Target, a bacterial thioredoxin-dependent peroxiredoxin: MTSTQRSPTTGDQAPDFTLPAILDQNKTEGAFRLFDTLNKLNSGGVVLFFYPKDNTPGCTIEAIEFTENLEAFAKAGVMIIGISPDPIKMHHKFIDKQSLQVILVSDEEKTALEAYSVWVEKSMFGRKYMGVERSTFLINSKGTIAKAWRKVKVKGHVDEVLEAALAINV

Starting design, an 84-residue minibinder: GIEDVPDEELDNLPFDQQVEFMAEVRRKMLRFVRRKYPKYFRMLKRQVNAIYRRALRQMIKNQKFLEILGNALEDFETLLDLMQ

Here is the predicted structure of the unmutated complex.
Amino acid sequence: MTSTQRSPTTGDQAPDFTLPAILDQNKTEGAFRLFDTLNKLNSGGVVLFFYPKDNTPGCTIEAIEFTENLEAFAKAGVMIIGISPDPIKMHHKFIDKQSLQVILVSDEEKTALEAYSVWVEKSMFGRKYMGVERSTFLINSKGTIAKAWRKVKVKGHVDEVLEAALAINV
Amino acid sequence: GIEDVPDEELDNLPFDQQVEFMAEVRRKMLRFVRRKYPKYFRMLKRQVNAIYRRALRQMIKNQKFLEILGNALEDFETLLDLMQ
């Protein structure tokens, strides 16, 4: 069937990807492969949060709130992965400056951003430009999107994601 | 206005015209924040001016103007996220 790709949503298989990342608290650089990570889980899952740009106020608040809640997510068996088009060197600076403990994936070529339909045309002052639509996906250990949030407003969002993660029970 | 210039023409503008284009973008940003967030205008003006200065530095390094403009607009959008 000629593909008519629609935006990934609840119930869909999450698009796989392999991209450079900072993988752990020791800031190990390496390839992050979504389905390799999922295949190591017996239950729980992964949260992917897509954000526009390192070291900007909204993105900083979001990443800090995820970091502050990592223990609660871990009790649900859920890992937290941030993705932006920033280069890996900018991710190093972001982690250092904000004491982040989430995994950060670098998607300079926009491959995961496009696969999740979060690299979108924006408009301001009559000028169009491409950017990241802040979005979050909760993906269970079977690779199914359990819940998707698009056009995310940062205030209160991490609490909503945590509530959903605690309810996943797979 | 700035909304009418095709993308391909922007990269070909002489440097001084690109500077004037970015100055107009800055004025639109200032007008926007004055209208929507008048109580925070002084703080937001400083941030808009920082966006503008970064754009000028990128222009001096001969980076593509369309990329510089997109970066400035994205920076402004993320600044406005602070106000939500």
């Amino acid at each position: 069937m000629t593909s008519t790709q629609r935006s990934p949503t609840t119930g869909d298989q999450a698009p796989d990807f392999t991209l450079p990342a900072i993988l752990d608290q020791n800031k190990t650089e390496g390839a992050f492969r979504l389905f390799d990570t999922l295949n190591k889980l017996n239950s729980g899952g992964v949260v992917l949060f897509f954000y526009p740009k390192d070291n900007t106020p909204g993105c900083t608040i979001e990443a800090i709130e995820f970091t502050e809640n990592l223990e609660a997510f871990a009790k649900a068996g859920v890992m937290i992965i941030g993705i932006s088009p920033d280069p890996i060197k900018m991710h190093h600076k972001f982690i250092d400056k904000q004491s982040l403990q989430v995994i950060l994936v670098s998607d300079e070529e926009k491959t995961a951003l496009e696969a999740y339909s979060v690299w979108v045309e924006k408009s301001m002052f009559g000028r169009k430009y491409m950017g990241v639509e802040r979005s979050t996906f909760l993906i269970n250990s079977k690779g199914t999107i359990a819940k998707a949030w698009r056009k995310v407003k940062v205030k209160g969002h991490v609490d909503e994601v945590l509530e959903a993660a605690l309810a996943i029970n797979v | 206005g700035i909304e009418d210039v095709p993308d391909e023409e922007l990269d070909n503008l002489p440097f001084d015209q690109q500077v004037e284009f970015m100055a107009e973008v800055r004025r639109k940003m200032l007008r926007f924040v004055r209208r929507k967030y008048p109580k925070y205008f002084r703080m937001l003006k400083r941030q808009v001016n920082a966006i503008y200065r970064r754009a000028l530095r990128q222009m001096i390094k001969n980076q593509k103007f369309l990329e510089i403009l997109g970066n400035a607009l994205e920076d402004f959008e993320t600044l406005l996220d602070l106000m939500q």

The site had two parts. One was the target's strand-and-loop segment from Lys122 to Val132, including Met124, Phe125, Arg127 and Tyr129. The other ran from Pro52 and Lys53 to Thr56 and Pro57, with Arg134 nearby. The binder's N-terminus and helix 2 met the first part, while helix 4 spanned both. All structures and effects on binding described here were computed, and none was measured.

The first mutant, E74K, changed a helix 4 glutamate that grazed target Pro52, Tyr129, Gly131 and Val132. It came out far behind the starting design in the prediction. No reliable binding arrangement emerged, perhaps because the new positive charge was unwelcome at a site already holding several lysines and arginines.

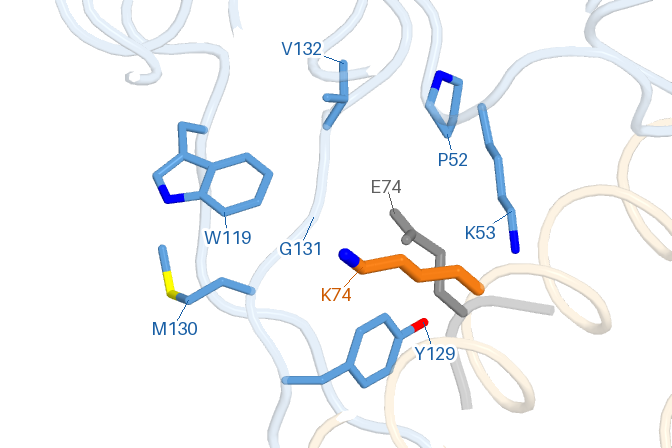
E74K near target Pro52, Tyr129 and Val132, with the old side chain gray, the new one orange and target residues blue. These views use one predicted model apiece and draw its polar contacts as dashes; the description keeps to bonds found in a majority of the models.

L82P replaced a leucine at the end of helix 4 that rested against target Pro57. The prediction put this mutant ahead, and it became the best design so far. The proline kept that contact and also reached target Ile61. Proline usually disrupts helices, but so near the chain's end it probably cost little while offering a compact nonpolar surface.

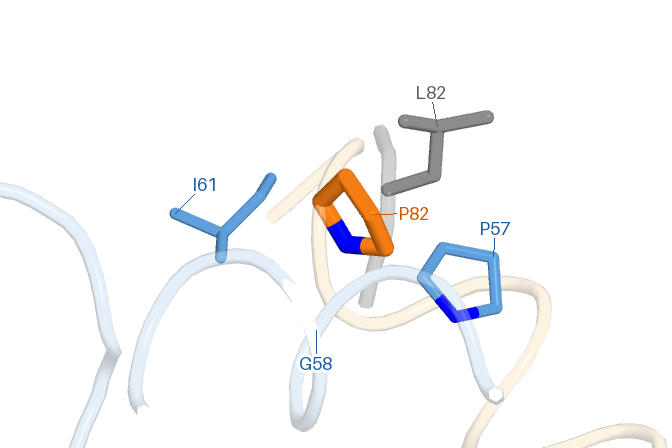
L82P beside target Pro57, Gly58 and Ile61.

In helix 1, D7N removed the charge from an aspartate that formed a salt bridge with target Arg127. The mutant came out about level in the prediction and was not kept. Asn7 hydrogen-bonded to Arg127 and to the target backbone at Lys128, which may have made up for the lost ion pair.

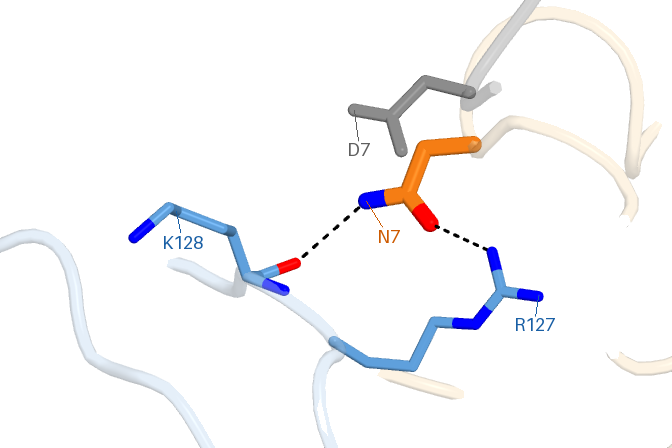
D7N with target Arg127 and Lys128.

E74M altered a glutamate that, in the L82P design, lay against target Tyr129 and hydrogen-bonded to the backbone of Val132. This mutant fell behind in the prediction. Methionine touched target Tyr129 and Gly131 but lost the hydrogen bond, and binder Pro82 and Gln84 lost contacts too. A greasy side chain seemed a poor substitute for a polar one beside the target's backbone.

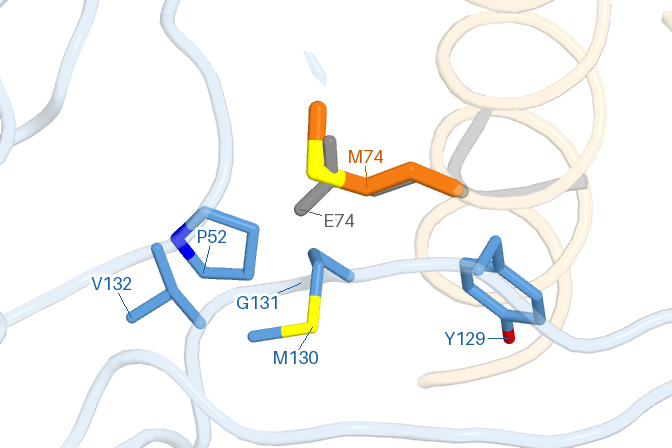
E74M beside target Tyr129, Gly131 and Val132.

L73H+L79V+Q84M changed two helix 4 residues and the C-terminus. Leu73 had nestled among target Met124, Phe125 and Tyr129, Leu79 had brushed Pro57, and Gln84 had hydrogen-bonded to Lys153. The combination came out far behind in the prediction, with no dependable placement on the target. A polar histidine in that hydrophobic cluster was a plausible cause, though the other substitutions could have contributed.

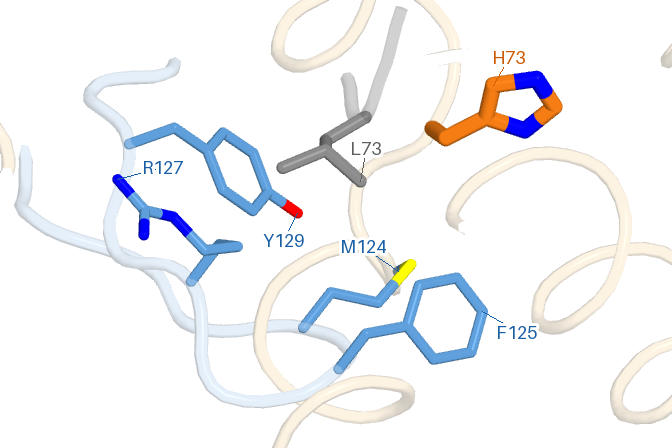
L73H, overlaid on the earlier pose, among target Met124, Phe125 and Tyr129.

F21L+E74M paired the same methionine with a change to helix 2, where Phe21 leaned on target Arg127. The prediction placed it behind the best design so far. Leu21 made no lasting contact, while Met74 touched target Trp119, Tyr129 and Gly131 without the backbone hydrogen bond. Since E74M had also trailed alone, the cost of losing the aromatic ring was unclear.

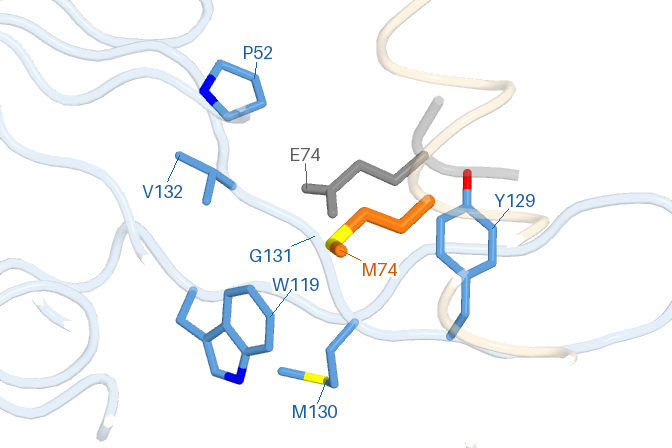
E74M with target Trp119, Tyr129 and Gly131.

K28L+M29F changed neighboring helix 2 residues that both touched target Phe125. This pair came out behind in the prediction. Both new side chains still met Phe125, and Phe29 also reached target Met124, but binder Leu73 and Phe76 lost their hold on Phe125. The added bulk may have displaced existing packing, despite some new contacts elsewhere on helix 4.

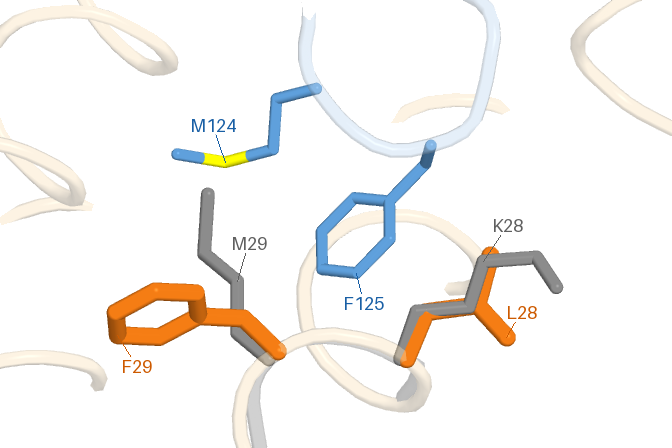
K28L+M29F around target Met124 and Phe125.

E3Q+L73F combined changes to Glu3, an N-terminal loop residue against target Gly126, and Leu73, in the hydrophobic cluster. In the prediction it landed far behind, and its position on the target was uncertain. Phenylalanine preserved the nonpolar character, so its size or shape may have been the trouble, although E3Q was not tested separately.

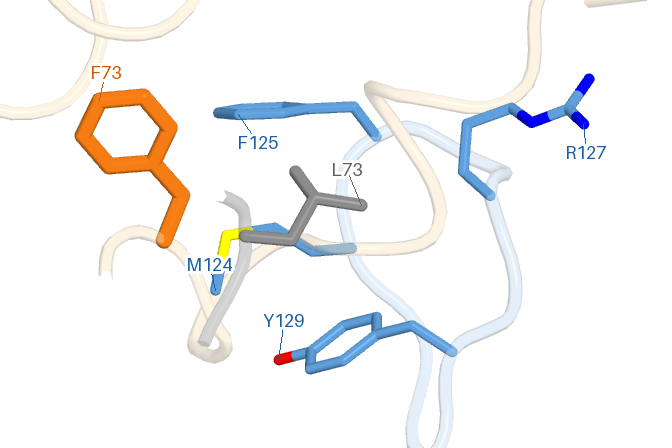
L73F, overlaid on the earlier pose, near target Met124, Phe125 and Tyr129.

D7N+Q58R+I60K revisited the aspartate paired with target Arg127 and changed binder Gln58 and Ile60, helix 3 residues with no stable target contact. It came out ahead in the prediction, and all three substitutions were carried forward with L82P. Asn7 again bonded to Arg127 and the Lys128 backbone, Lys60 stayed clear, and Arg58 approached the like-charged target Lys53. D7N alone had been neutral, which pointed to the helix 3 changes or the combination, but the contacts did not explain the gain.

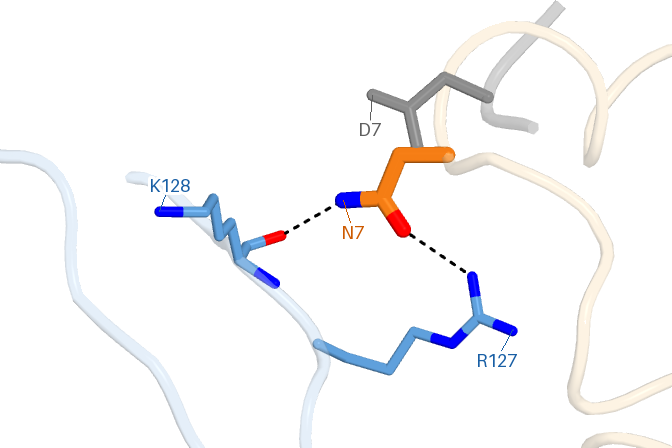
D7N next to target Arg127 and Lys128.

In K28I+F32P, both original helix 2 residues had pressed against target Phe125. The mutant dropped far behind in the prediction. Ile28 kept its contact, whereas Pro32 made none that persisted. Removing an aromatic partner and putting proline within a helix were both likely costs, though the isoleucine's share was unknown.

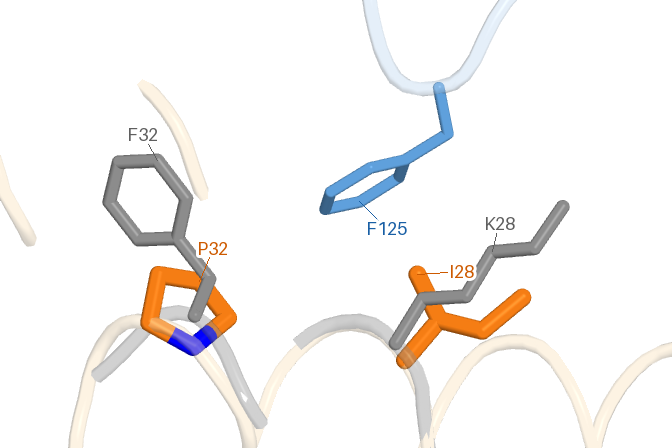
K28I+F32P beside target Phe125.

L73A+E74Q trimmed the leucine in the hydrophobic cluster and neutralized Glu74, which now touched target Pro52, paired with Lys122 and bonded to the Val132 backbone. The prediction left this mutant far behind. Ala73 still met target Met124 and Tyr129 but not Phe125, and Gln74 lost the salt bridge while keeping its other contacts. Either thinner packing or the missing charge could have been responsible.

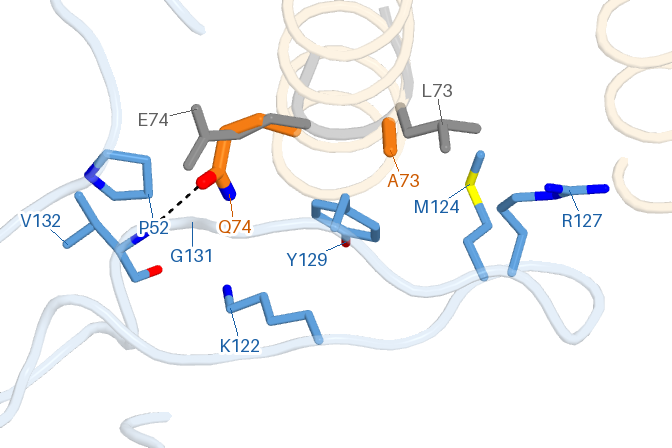
L73A+E74Q with target Lys122, Met124, Tyr129 and Val132.

L73K+E74K put lysines in place of the same hydrophobic leucine and salt-bridging glutamate. It came out far behind in the prediction and yielded no trustworthy model of the complex. E74K alone had done likewise, and a charge among the target's nonpolar side chains was unlikely to help.

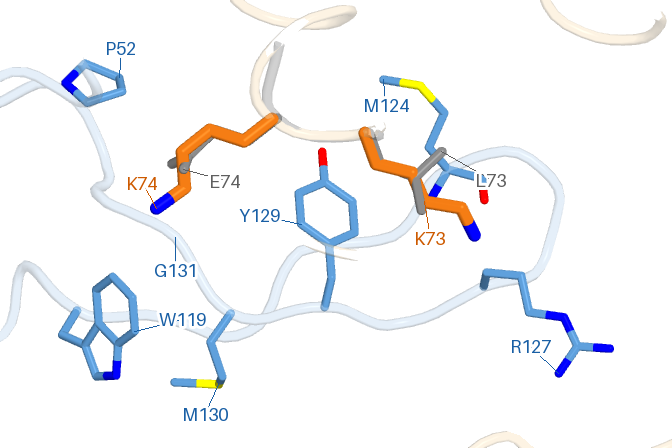
L73K+E74K, overlaid on the earlier pose, near target Pro52, Met124, Arg127 and Tyr129.

V25Y+D81E enlarged helix 2's Val25, which had no consistent target contact, and lengthened helix 4's Asp81, which touched target Gly58 and formed a salt bridge with Arg134. The pair moved ahead in the prediction and joined the best design so far. Glu81 preserved both interactions. Tyr25 lay against target Phe125 and Arg127 and hydrogen-bonded to the arginine, which also gained binder Leu10 and Leu73 as neighbors while losing Phe21. Tyrosine's ring and hydroxyl suited this mixed surface, but neither substitution was tested alone.

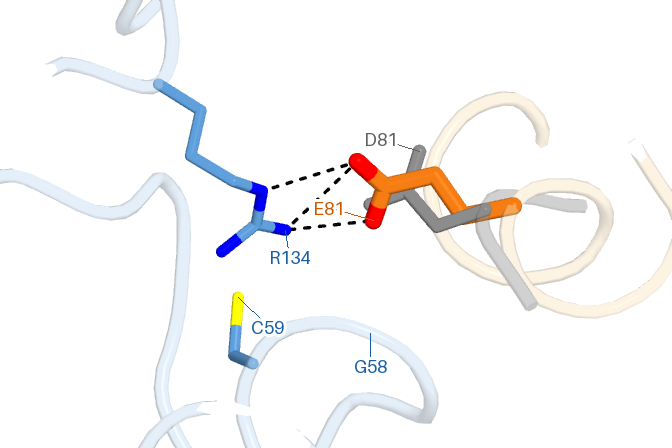
D81E with target Gly58, Cys59 and Arg134.

E77G+T78F changed the middle of helix 4. Glu77 had touched target Met124, formed a salt bridge with Lys122 and hydrogen-bonded to Tyr129, while Thr78 sat against Pro52 and Thr56. This mutant came out far behind in the prediction. The binder shifted, Gly77 held no contact, and Phe78 only skimmed target Pro57. Glycine removed a well-connected side chain and may have loosened the helix, while the ring may have been too bulky.

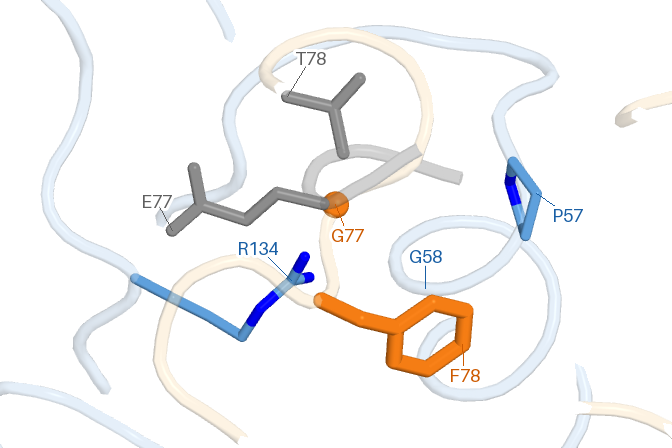
E77G+T78F near target Pro57, Gly58 and Arg134, with the old binder overlaid on the new pose.

T78L changed only the threonine against target Pro52 and Thr56. It came out ahead in the prediction and was retained. Leucine kept both partners, and binder Glu74 switched its salt bridge from target Lys122 to Lys53. A moderately larger nonpolar side chain probably filled this spot better, and leucine also favors helices more than threonine does.

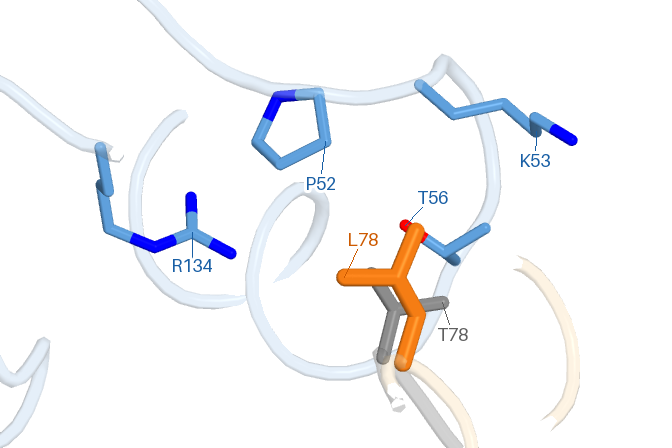
T78L beside target Pro52 and Thr56.

L69H+E81R replaced two helix 4 residues, a leucine against target Arg127 and the glutamate paired with Arg134. The prediction set it far behind, without a credible bound arrangement. Turning an attractive charge pair into a repulsive one was a likely reason, although losing the leucine may also have mattered.

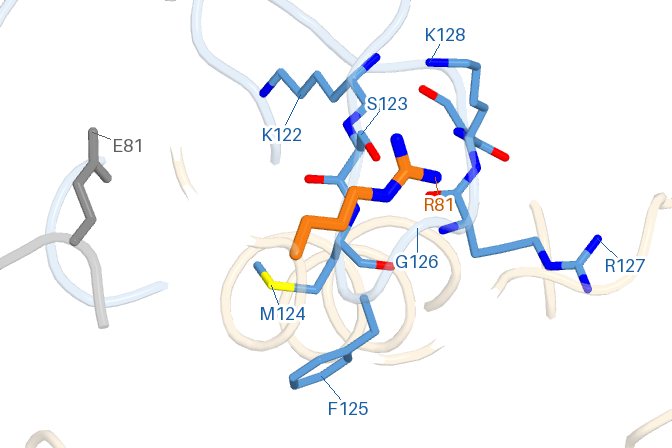
E81R, overlaid on the earlier pose, with the target segment from Lys122 to Tyr129.

E74Q by itself neutralized the glutamate now paired with target Lys53 and touching Tyr129. It drew roughly even in the prediction and was not adopted. Gln74 kept the tyrosine contact without the salt bridge, suggesting that a polar side chain of this shape mattered more than negative charge. That cast suspicion on L73A in the earlier double mutant, though the surrounding design had since changed.

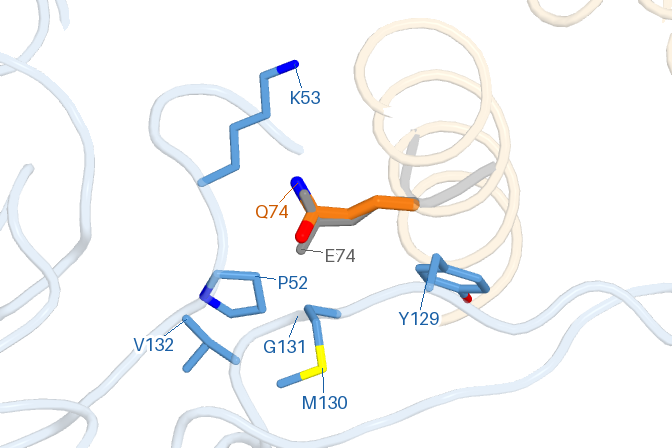
E74Q near target Lys53 and Tyr129.

E3V+N7V+G70A changed Glu3, which skimmed target Phe125 and Arg127, Asn7, which bonded to Arg127 and the Lys128 backbone, and helix 4's Gly70, which grazed Tyr129. It came out behind in the prediction. The new side chains made only glancing contacts, and binder Ile2, Leu10 and Leu69 lost touch with Arg127. Valine's inability to replace the asparagine's hydrogen bonds offered one explanation, but its effect was not isolated.

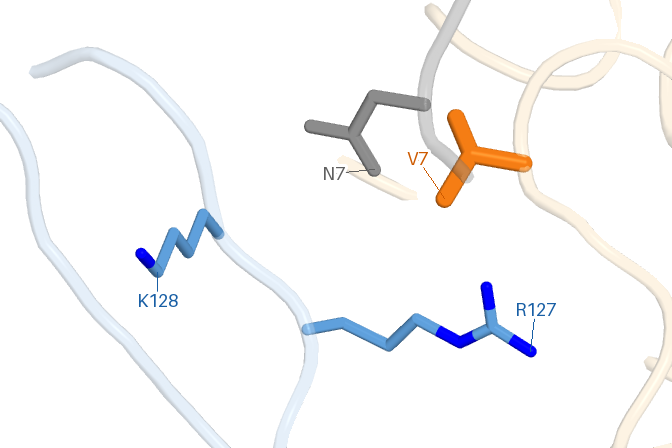
N7V beside target Arg127 and Lys128.

The best design overall carried D7N+V25Y+Q58R+I60K+T78L+D81E+L82P and came out far ahead of the start in the prediction, with a confidently modelled interface.

Final design: GIEDVPNEELDNLPFDQQVEFMAEYRRKMLRFVRRKYPKYFRMLKRQVNAIYRRALRRMKKNQKFLEILGNALEDFELLLEPMQ

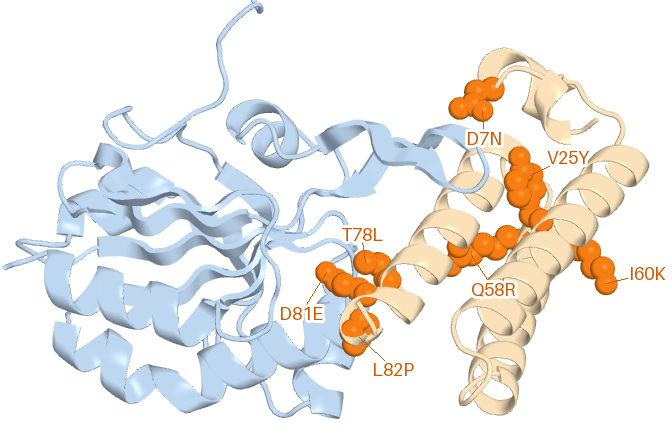
The final complex, with the target pale blue, the binder pale orange and side chains that differ from the start as orange spheres.

Against this target, the predictions favored a hydrophobic grip on Met124, Phe125 and Tyr129, supplied by binder Leu73 and Phe76 together with Lys28, Met29 and Phe32. Every mutant that replaced Leu73 fell far behind, though always with other substitutions present. Target Arg127 was held by nonpolar neighbors and by hydrogen bonds from the binder's N-terminal backbone, Tyr25 and Asn7, where aspartate did about as well. Target Pro52, Thr56 and Pro57 suited modestly sized nonpolar residues, namely binder Leu78 and Pro82.

Around this packing, the favored design placed acidic residues at binder positions 75, 77 and 81, facing target Lys53, Lys122 and Arg134, while position 74 accepted glutamate or glutamine. The predictions argued against lysine or methionine at 74. Less directly, they argued against positive charge at 81, extra bulk at 29, proline at 32, and glycine at 77 combined with an aromatic ring at 78.